Antibody Fv variants against a phage ABA sandwich protein

The target is a phage ABA sandwich domain-containing protein, or one domain of it: MNDQQLLELAAKAASMDPPFDKNGVFSAWVGTVEHGHWWDPLNDDGDALRLAVQLDLLIYSYSAEQKCVAKWFAEGFVVEYWHWNQSQGQGAAMRRAIVRAAAEIGKATP

The starting binder is an antibody Fv: VH: QVQLQESGPGLVKPSETLSLTCTVSGFSISGYWWHWVRQAPGKGLEWLGVIDDRKLISYNTPFTSRLTISVDTSKNQFSLKLSSVTAADTAVYYCARDEEGYFGHWGQGTLVTVSS VL: EIVLTQSPDFQSVTPKEKVTITCRASQSVDNYLHWYQQKPDQSPKLLIKHTSELESGIPSRFSGSGSGTDFTLTINSLEAEDAATYYCQQGSSSPYTFGQGTKLEIK

A model of the two together, with the target as the first chain:
């Protein structure tokens, strides 16, 4: 599953319009015309946090084990690992865990 | 030297509760994830669930109504209870330590037979 | 649930030959794919972690490769003691899942 497919399913879980148009261009604007951005929780901390809050995700950071976990109420969880020698490993791992958990919820949504 | 040891009754009657304990020695149970995995005779491995000593608990979907995993840090043990068992629950039951999504340490396994 | 499909189910091989076992995931598991060896009446033994990282104490004839959905375990010069059943396992998301197993026999 590529990042576009993850974001489509995550948007479905959040009851949002699809985040890309038929050409694969970002199409989900959040905020005002003047003070907004395209919805992208893989790369935006705020979008990831709001997604986690909206879906009631439990998030765990296990810094010693270099892992990030996102868990939802239906007994599911996903795990992302990061490495100390990567410049953006920990934050990106948590955002990805959140989006992956949301995508799993979206798969189960009719 | 980390060792895991399953213990419990090897024979359980249908409709009763299967109860097993994993004793961890040579290593503290705190701060790690602990799993139960089973293997029916001649079959593959089936993940049952995970627990830690904080807030994480998760069960494989078919078992959510019947399975309880618990931890007792004072005894360095974690346990499994599977209610309403049938012959389909006959298996070797393993406890295992989660490392980084893989199982580097396993118990020896204990066969539990469900039979009248 | 992520289904792991191994191939082949069974293989009979001559010592010193190269053996390749594949594991295909129904969706990406990134590199969170692991390999185990299990001999009769024994617990599984970890061989390869995170696709290609050899576990301490495992002979260098074992190696792993792949990414995403397609993974391979390779035994480069099969030894008699390698007769066993081999499993892949994903630790990317719950439920953790195993492949159905590949049984290797030695001639």
């Amino acid at each position: 599953m590529n990042d576009q497919q993850l974001l489509e399913l995550a948007a479905k879980a959040a009851s949002m319009d699809p985040p890309f148009d038929k050409n694969g261009v970002f199409s989900a604007w959040v905020g005002t015309v003047e003070h907004g951005h395209w919805w992208d929780p893989l790369n935006d901390d705020g979008d990831a946090l709001r997604l986690a809050v909206q879906l009631d995700l439990l998030i765990y950071s296990y810094s010693a084990e270099q892992k990030c976990v996102a868990k939802w109420f239906a007994e599911g969880f996903v795990v992302e690992y990061w490495h100390w020698n990567q410049s953006q490993g920990q934050g990106a791992a948590m955002r990805r865990a959140i989006v992956r958990a949301a995508a799993e919820i979206g798969k189960a949504t009719p | 030297q980390v060792q895991l040891q399953e213990s419990g009754p090897g024979l359980v009657k249908p409709s009763e509760t299967l109860s097993l304990t994993c004793t961890v020695s040579g290593f503290s149970i705190s701060g790690y994830w602990w799993h139960w995995v089973r293997q029916a005779p001649g079959k593959g491995l089936e993940w049952l669930g995970v627990i830690d000593d904080r807030k994480l608990i998760s069960y494989n979907t078919p078992f959510t109504s019947r399975l309880t995993i618990s931890v007792d840090t004072s005894k360095n043990q974690f346990s499994l209870k599977l209610s309403s068992v049938t012959a389909a629950d006959t298996a070797v039951y393993y406890c295992a330590r989660d490392e980084e999504g893989y199982f580097g340490h396993w118990g020896q396994g204990t066969l539990v037979t469900v039979s009248s | 649930e992520i289904v792991l499909t191994q191939s082949p189910d069974f293989q009979s091989v001559t010592p010193k030959e190269k053996v390749t076992i594949t594991c295909r995931a129904s969706q990406s598991v990134d590199n969170y794919l692991h390999w185990y060896q299990q001999k009769p009446d024994q617990s599984p033994k970890l061989l390869i972690k995170h696709t290609s990282e050899l576990e301490s104490g495992i002979p260098s004839r074992f190696s792993g490769s792949g990414s995403g959905t397609d993974f391979t375990l390779t035994i480069n010069s099969l030894e008699a003691e390698d007769a066993a059943t081999y499993y892949c396992q994903q630790g990317s998301s719950s439920p953790y899942t195993f492949g159905q197993g590949t049984k290797l026999e030695i001639k």

The site spans the target's strands from Tyr60 to Tyr81 and nearby helix residues, including Trp84, Arg100 and Glu104. Binder residues are marked heavy or light, and numbering is sequential along each chain. All structures and outcomes are computed, not measured. Each trial edits the reference, the best design so far.

Trial 1 examines heavy W33F. The tryptophan hydrogen-bonds to target Tyr62 and lies against Tyr62, Lys67, Val69, Phe77 and Val79. Predicted binding is diminished. No reliable pose emerges, though a smaller ring with no hydrogen-bond donor may cover this patch less well.

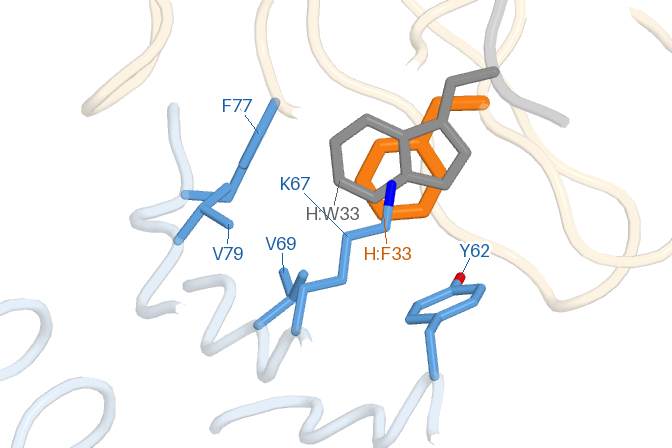
Heavy W33F, with the old side chain gray, the new one orange, and target Tyr62, Lys67, Val69, Phe77 and Val79 blue. In every panel, a dashed line is a polar contact in that particular model; a bond that most other predictions lack is treated as absent in the text.

Trial 2 combines heavy W33Y, on that same patch, with heavy Y59F, whose tyrosine grazes target Glu75. The pair is predicted to underperform the reference by a wide margin. The pose is again uncertain, and neither edit can be singled out.

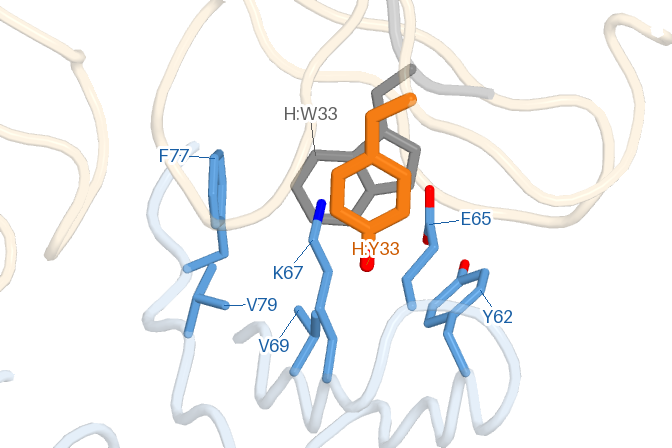
Heavy W33Y with target Tyr62, Glu65, Lys67, Val69, Phe77 and Val79.

Trial 3 makes light Y32P and S93T. The tyrosine hydrogen-bonds to target Glu80 and the Tyr81 backbone, and the serine touches target Val78. The edits render the binder more potent in prediction, and both enter the reference. The proline meets target Trp84, while the threonine keeps Val78, reaches Glu104 and hydrogen-bonds to Arg100. Light Ser92 loses a bond to target Arg100, but light Asp30 gains a salt bridge to it, and light Asn31 bonds to the target Val79 backbone. The light loops seem to settle into a better fit.

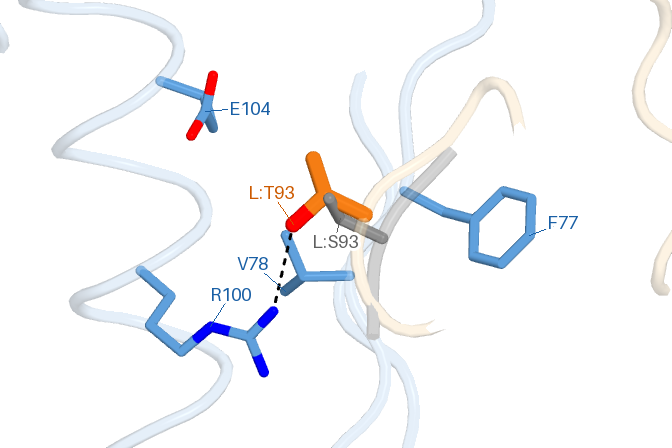
Light S93T with target Phe77, Val78, Arg100 and Glu104.

Trial 4, light Q27Y, replaces a glutamine that hydrogen-bonds to target Glu104 and Lys107. Carrying it, the binder improves in predicted binding and becomes the reference. The tyrosine keeps the Glu104 bond and rests against target Met1, Glu104 and Lys107, while light Ser28 gains a backbone bond with Met1. The ring probably adds buried surface without sacrificing polar character.

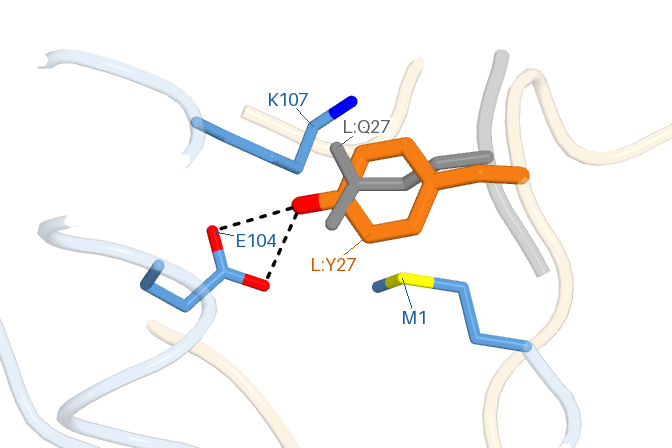
Light Q27Y with target Met1, Glu104 and Lys107.

Trial 5 is heavy G31E, at a glycine that just reaches target Glu65. The change is about neutral for modelled binding and is not kept. The glutamate finds no lasting partner, perhaps staying in solvent. Heavy Lys55 gains contacts along target Tyr60 to Tyr62, while light Ser28 loses its backbone bond with target Met1.

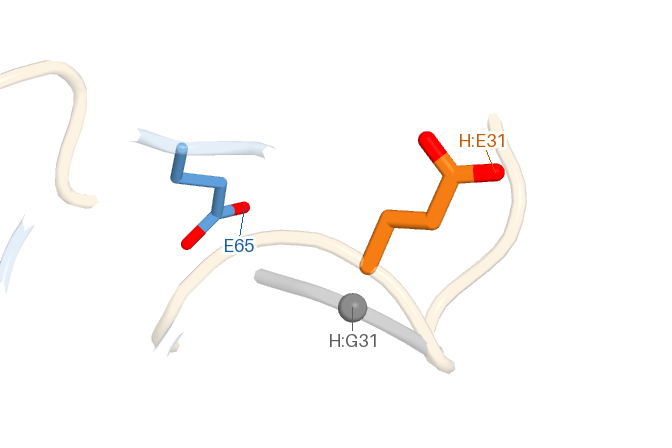
Heavy G31E with target Glu65.

Trial 6 joins heavy G31Y, W33F and E100K. The glycine borders target Glu65, the tryptophan covers the strand patch, and the glutamate leans on target Tyr81 and hydrogen-bonds to His83 and Trp84. With all three present, the binder's grip is expected to stay about level, so the reference stands. The phenylalanine misses target Phe77 and Val79, and the lysine keeps only Tyr81. Heavy Tyr31 and Tyr32 now engage target Glu65, and heavy Asp52 presses on target Tyr62, so gains may offset losses.

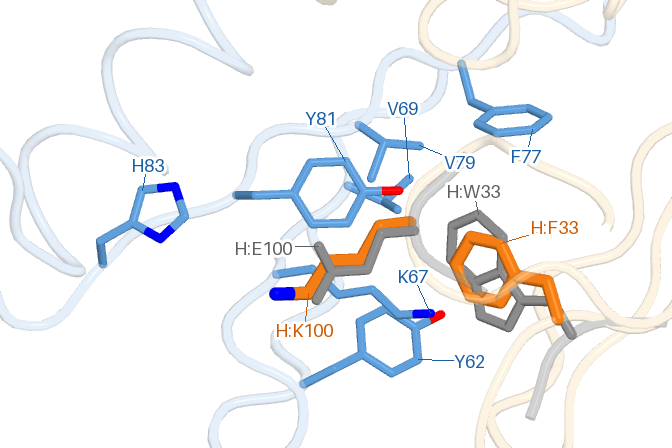
Heavy W33F and E100K with target Tyr62, Lys67, Val69, Phe77, Val79, Tyr81 and His83.

Trial 7 examines heavy W33F, on the strand patch, with light P32Y, whose proline has no steady contact in this reference. Predicted binding is greatly diminished. The tyrosine reaches target Tyr81, but the phenylalanine again misses Phe77 and Val79. Light Tyr27 stops packing against target Glu104, and light Ser92 loses its backbone bond with target Val79, suggesting that both chains sit less well.

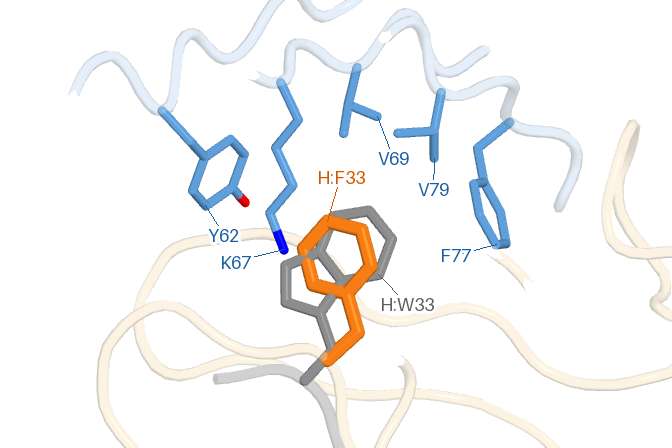
Heavy W33F with target Tyr62, Lys67, Val69, Phe77 and Val79.

Trial 8 makes heavy R54K, heavy S58P and light S28F. The arginine lies against target Tyr62, the heavy serine touches target Phe77 and bonds to the Glu75 backbone, and the light serine bonds to target Met1. In prediction the set roughly matches the reference, which stays. The lysine has no steady partner, the proline meets target Lys71, and the phenylalanine meets target Asn2. Heavy Ile57 picks up target Phe77, while light Tyr27 loses packing against target Met1 and Glu104. These exchanges may cancel.

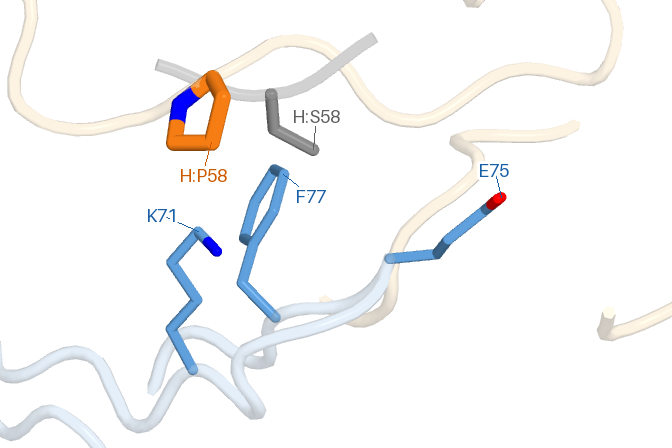
Heavy S58P with target Lys71, Glu75 and Phe77.

Trial 9 pairs heavy V50I, at a valine touching target Phe77, with light P32Y, at the unpartnered proline. The change hurts predicted binding badly. The isoleucine keeps Phe77 and the tyrosine finds target Tyr81, but heavy Trp33 leaves target Phe77 and light Tyr27 leaves target Glu104. Added bulk may displace these neighbours.

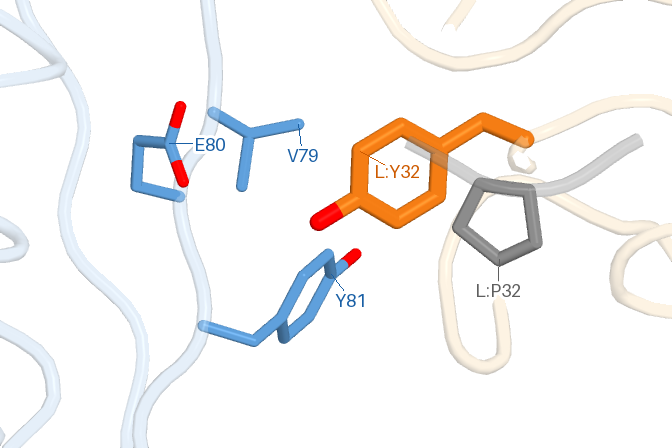
Light P32Y with target Val79, Glu80 and Tyr81.

Trial 10 makes heavy E100T and light S94R. The glutamate contacts target Tyr81, His83 and Trp84, and the serine bonds to the target Phe77 backbone through both its own backbone and its hydroxyl. With both edits present, the binder's hold is expected to loosen sharply. There is no dependable pose to inspect, though arginine may not fit the serine's space.

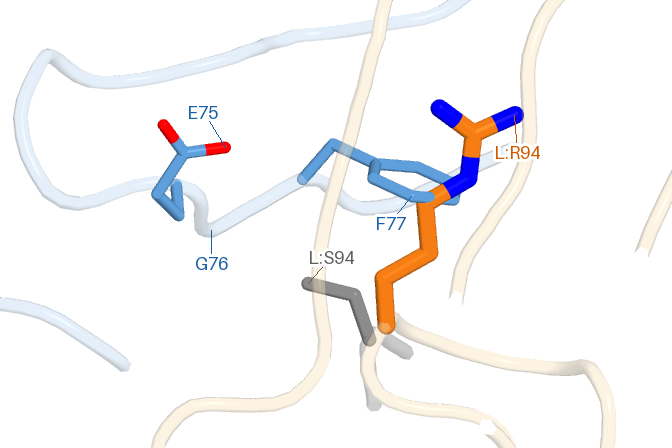
Light S94R, laid onto the reference pose, with target Glu75, Gly76 and Phe77.

Trial 11 examines heavy R54S, heavy G101Y and light S92R. The arginine touches target Tyr62, the glycine backbone bonds to target Tyr81, and the serine backbone bonds to target Val79 and Arg100. Computed binding is greatly diminished, and the pose is unresolved. Large side chains may crowd places where the backbone approaches the target, but no edit is isolated.

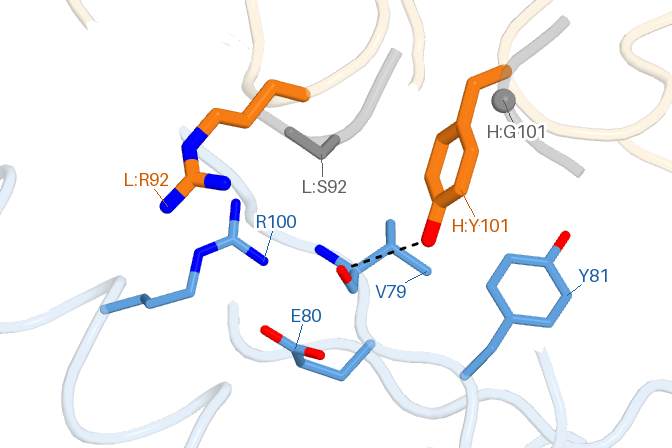
Light S92R and heavy G101Y with target Val79, Glu80, Tyr81 and Arg100.

Trial 12 joins heavy G31K, W33F and E100Q. The glycine borders target Glu65, the tryptophan covers the strand patch, and the glutamate contacts target Tyr81, His83 and Trp84. The set is predicted to outperform the reference and replaces it. The lysine only brushes target Glu65, and the phenylalanine keeps Tyr62, Lys67 and Val69. The glutamine stays on target Tyr81 and bonds to the backbone of Glu65, a residue that heavy Tyr32 also engages. Only heavy positions 31 and 100 differ from trial 6, so the advantage may come from the glutamine's bond or the lysine's charge near that acid.

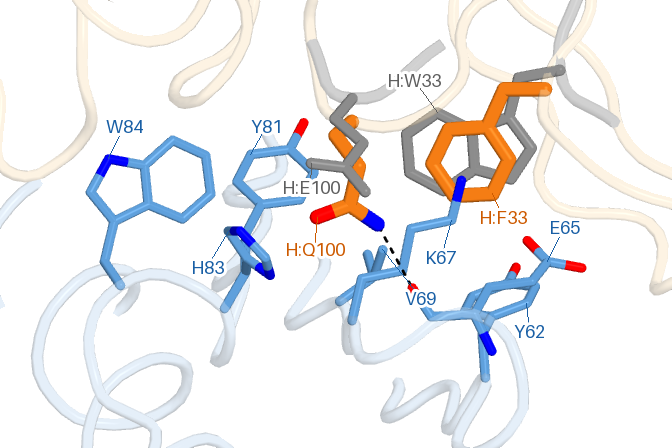
Heavy W33F and E100Q with target Tyr62, Glu65, Lys67, Val69, Tyr81, His83 and Trp84.

Trial 13 is light P32Y alone, at a proline now resting on target Trp84. It renders the binder less potent in prediction. The tyrosine bonds to target Glu80 and lies against Glu80 and Tyr81, yet light Tyr27 loses target Met1 and Glu104. Proline probably helps by shaping the loop, since each return to tyrosine disturbs light Tyr27.

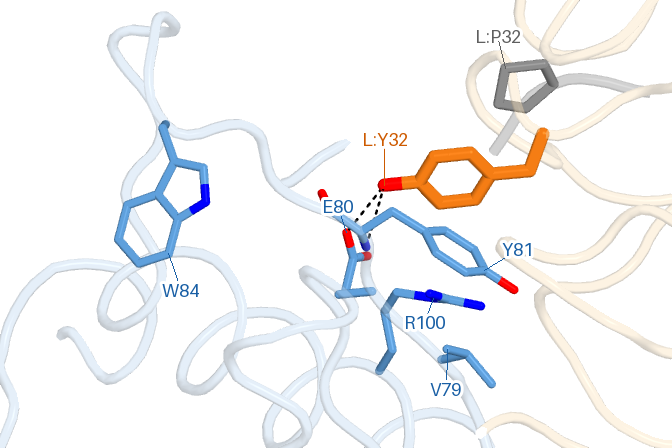
Light P32Y with target Val79, Glu80, Tyr81, Trp84 and Arg100.

Trial 14 is light S94I. The serine nestles against target Gly76 and Phe77 and bonds to the Phe77 backbone. Carrying the edit, the binder is severely impaired in predicted binding. Isoleucine keeps the backbone pairing but lacks the hydroxyl bond, and heavy Glu99 and Gln100 lose their bonds to target Lys67 and Glu65. A branched, nonpolar side chain here may shift the whole Fv.

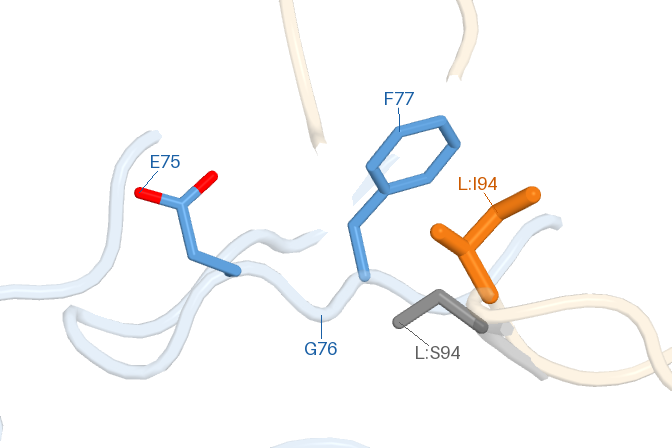
Light S94I with target Glu75, Gly76 and Phe77.

Trial 15 makes heavy K31Y with light N31D and S92D. The lysine skims target Glu65, the asparagine touches target Tyr81 and bonds to the Val79 backbone, and the serine backbone bonds to target Val79 and Arg100. The change hurts modelled binding greatly. The tyrosine settles on target Glu65 and light Asp92 keeps the backbone bonds, but light Asp31 loses steady contact, and heavy Glu99 and Gln100 again lose their bonds. One plausible cause is that aspartate cannot donate the hydrogen bond that asparagine does.

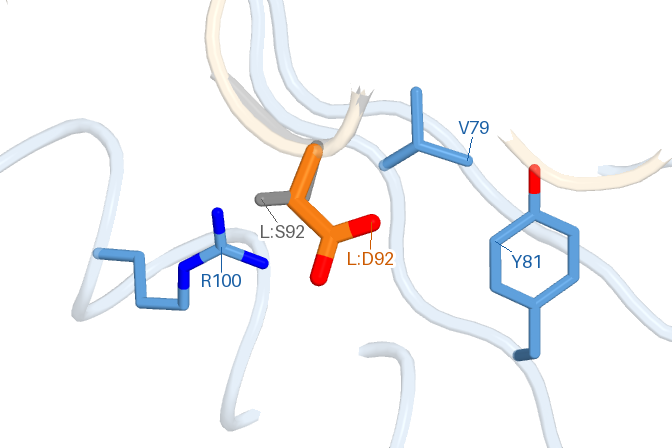
Light S92D with target Val79, Tyr81 and Arg100.

Trial 16 pairs light P32Q and S92D, replacing the proline on target Trp84 and the serine bonded to target Val79 and Arg100. With both present, the binder's hold is expected to loosen greatly. The glutamine hardly reaches target Tyr81. The aspartate forms a salt bridge with target Arg100 but loses the Val79 pairing, and light Tyr27 loses its bond to target Glu104. The new charge pair apparently cannot make up for the disturbed loops.

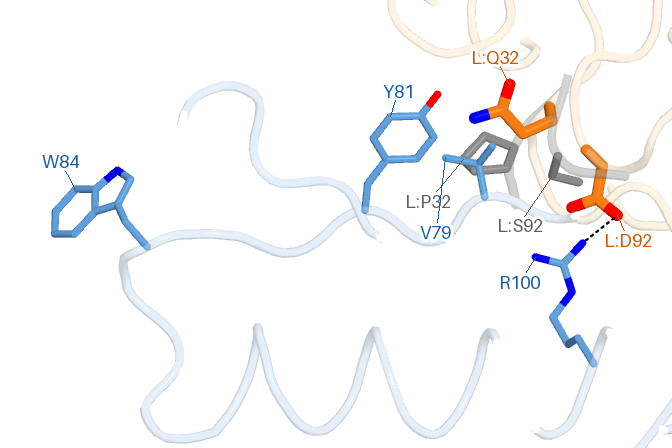
Light S92D and P32Q with target Val79, Tyr81, Trp84 and Arg100.

The best design overall comes from trial 12, carrying heavy G31K, W33F and E100Q and light Q27Y, Y32P and S93T. Its interface is confidently modelled, and its predicted binding is far better than the start's.

Its sequence is: VH: QVQLQESGPGLVKPSETLSLTCTVSGFSISKYFWHWVRQAPGKGLEWLGVIDDRKLISYNTPFTSRLTISVDTSKNQFSLKLSSVTAADTAVYYCARDEQGYFGHWGQGTLVTVSS VL: EIVLTQSPDFQSVTPKEKVTITCRASYSVDNPLHWYQQKPDQSPKLLIKHTSELESGIPSRFSGSGSGTDFTLTINSLEAEDAATYYCQQGSTSPYTFGQGTKLEIK

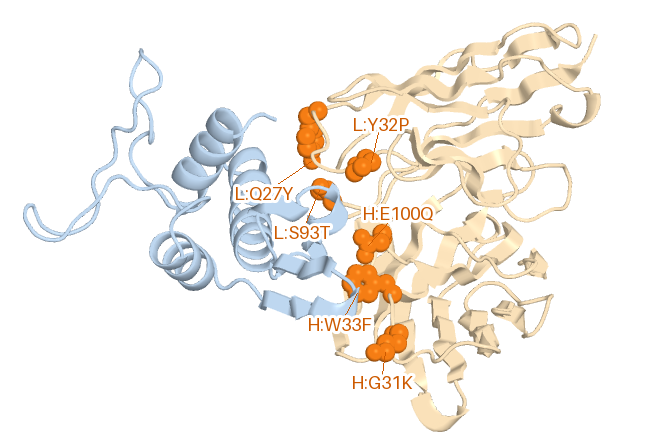
The final complex, with the target pale blue, the binder pale orange, and side chains that differ from the start as orange spheres.

The predictions favor a light chain whose backbone pairs with target Phe77 and Val79 through small serines at light 94 and 92. Around them they favor tyrosine at light 27 against target Glu104 and Lys107, and proline at light 32. Light Asp30 and Thr93 engage target Arg100, and light Asn31 bonds to the target backbone, though none is tested alone. On the heavy side, they favor an aromatic ring at 33 over target Tyr62, Lys67 and Val69, with phenylalanine coming out ahead only alongside heavy Lys31 and Gln100, both near target Glu65. Heavy Trp47, heavy Val50 and light Tyr96 give target Phe77 a nonpolar surround.

The predictions disfavor tyrosine at light 32, isoleucine at light 94 and heavy W33F on its own. Less certainly, because the edits come in groups, they also disfavor charge at light 31, 92 or 94 and extra bulk at heavy 50 or 101.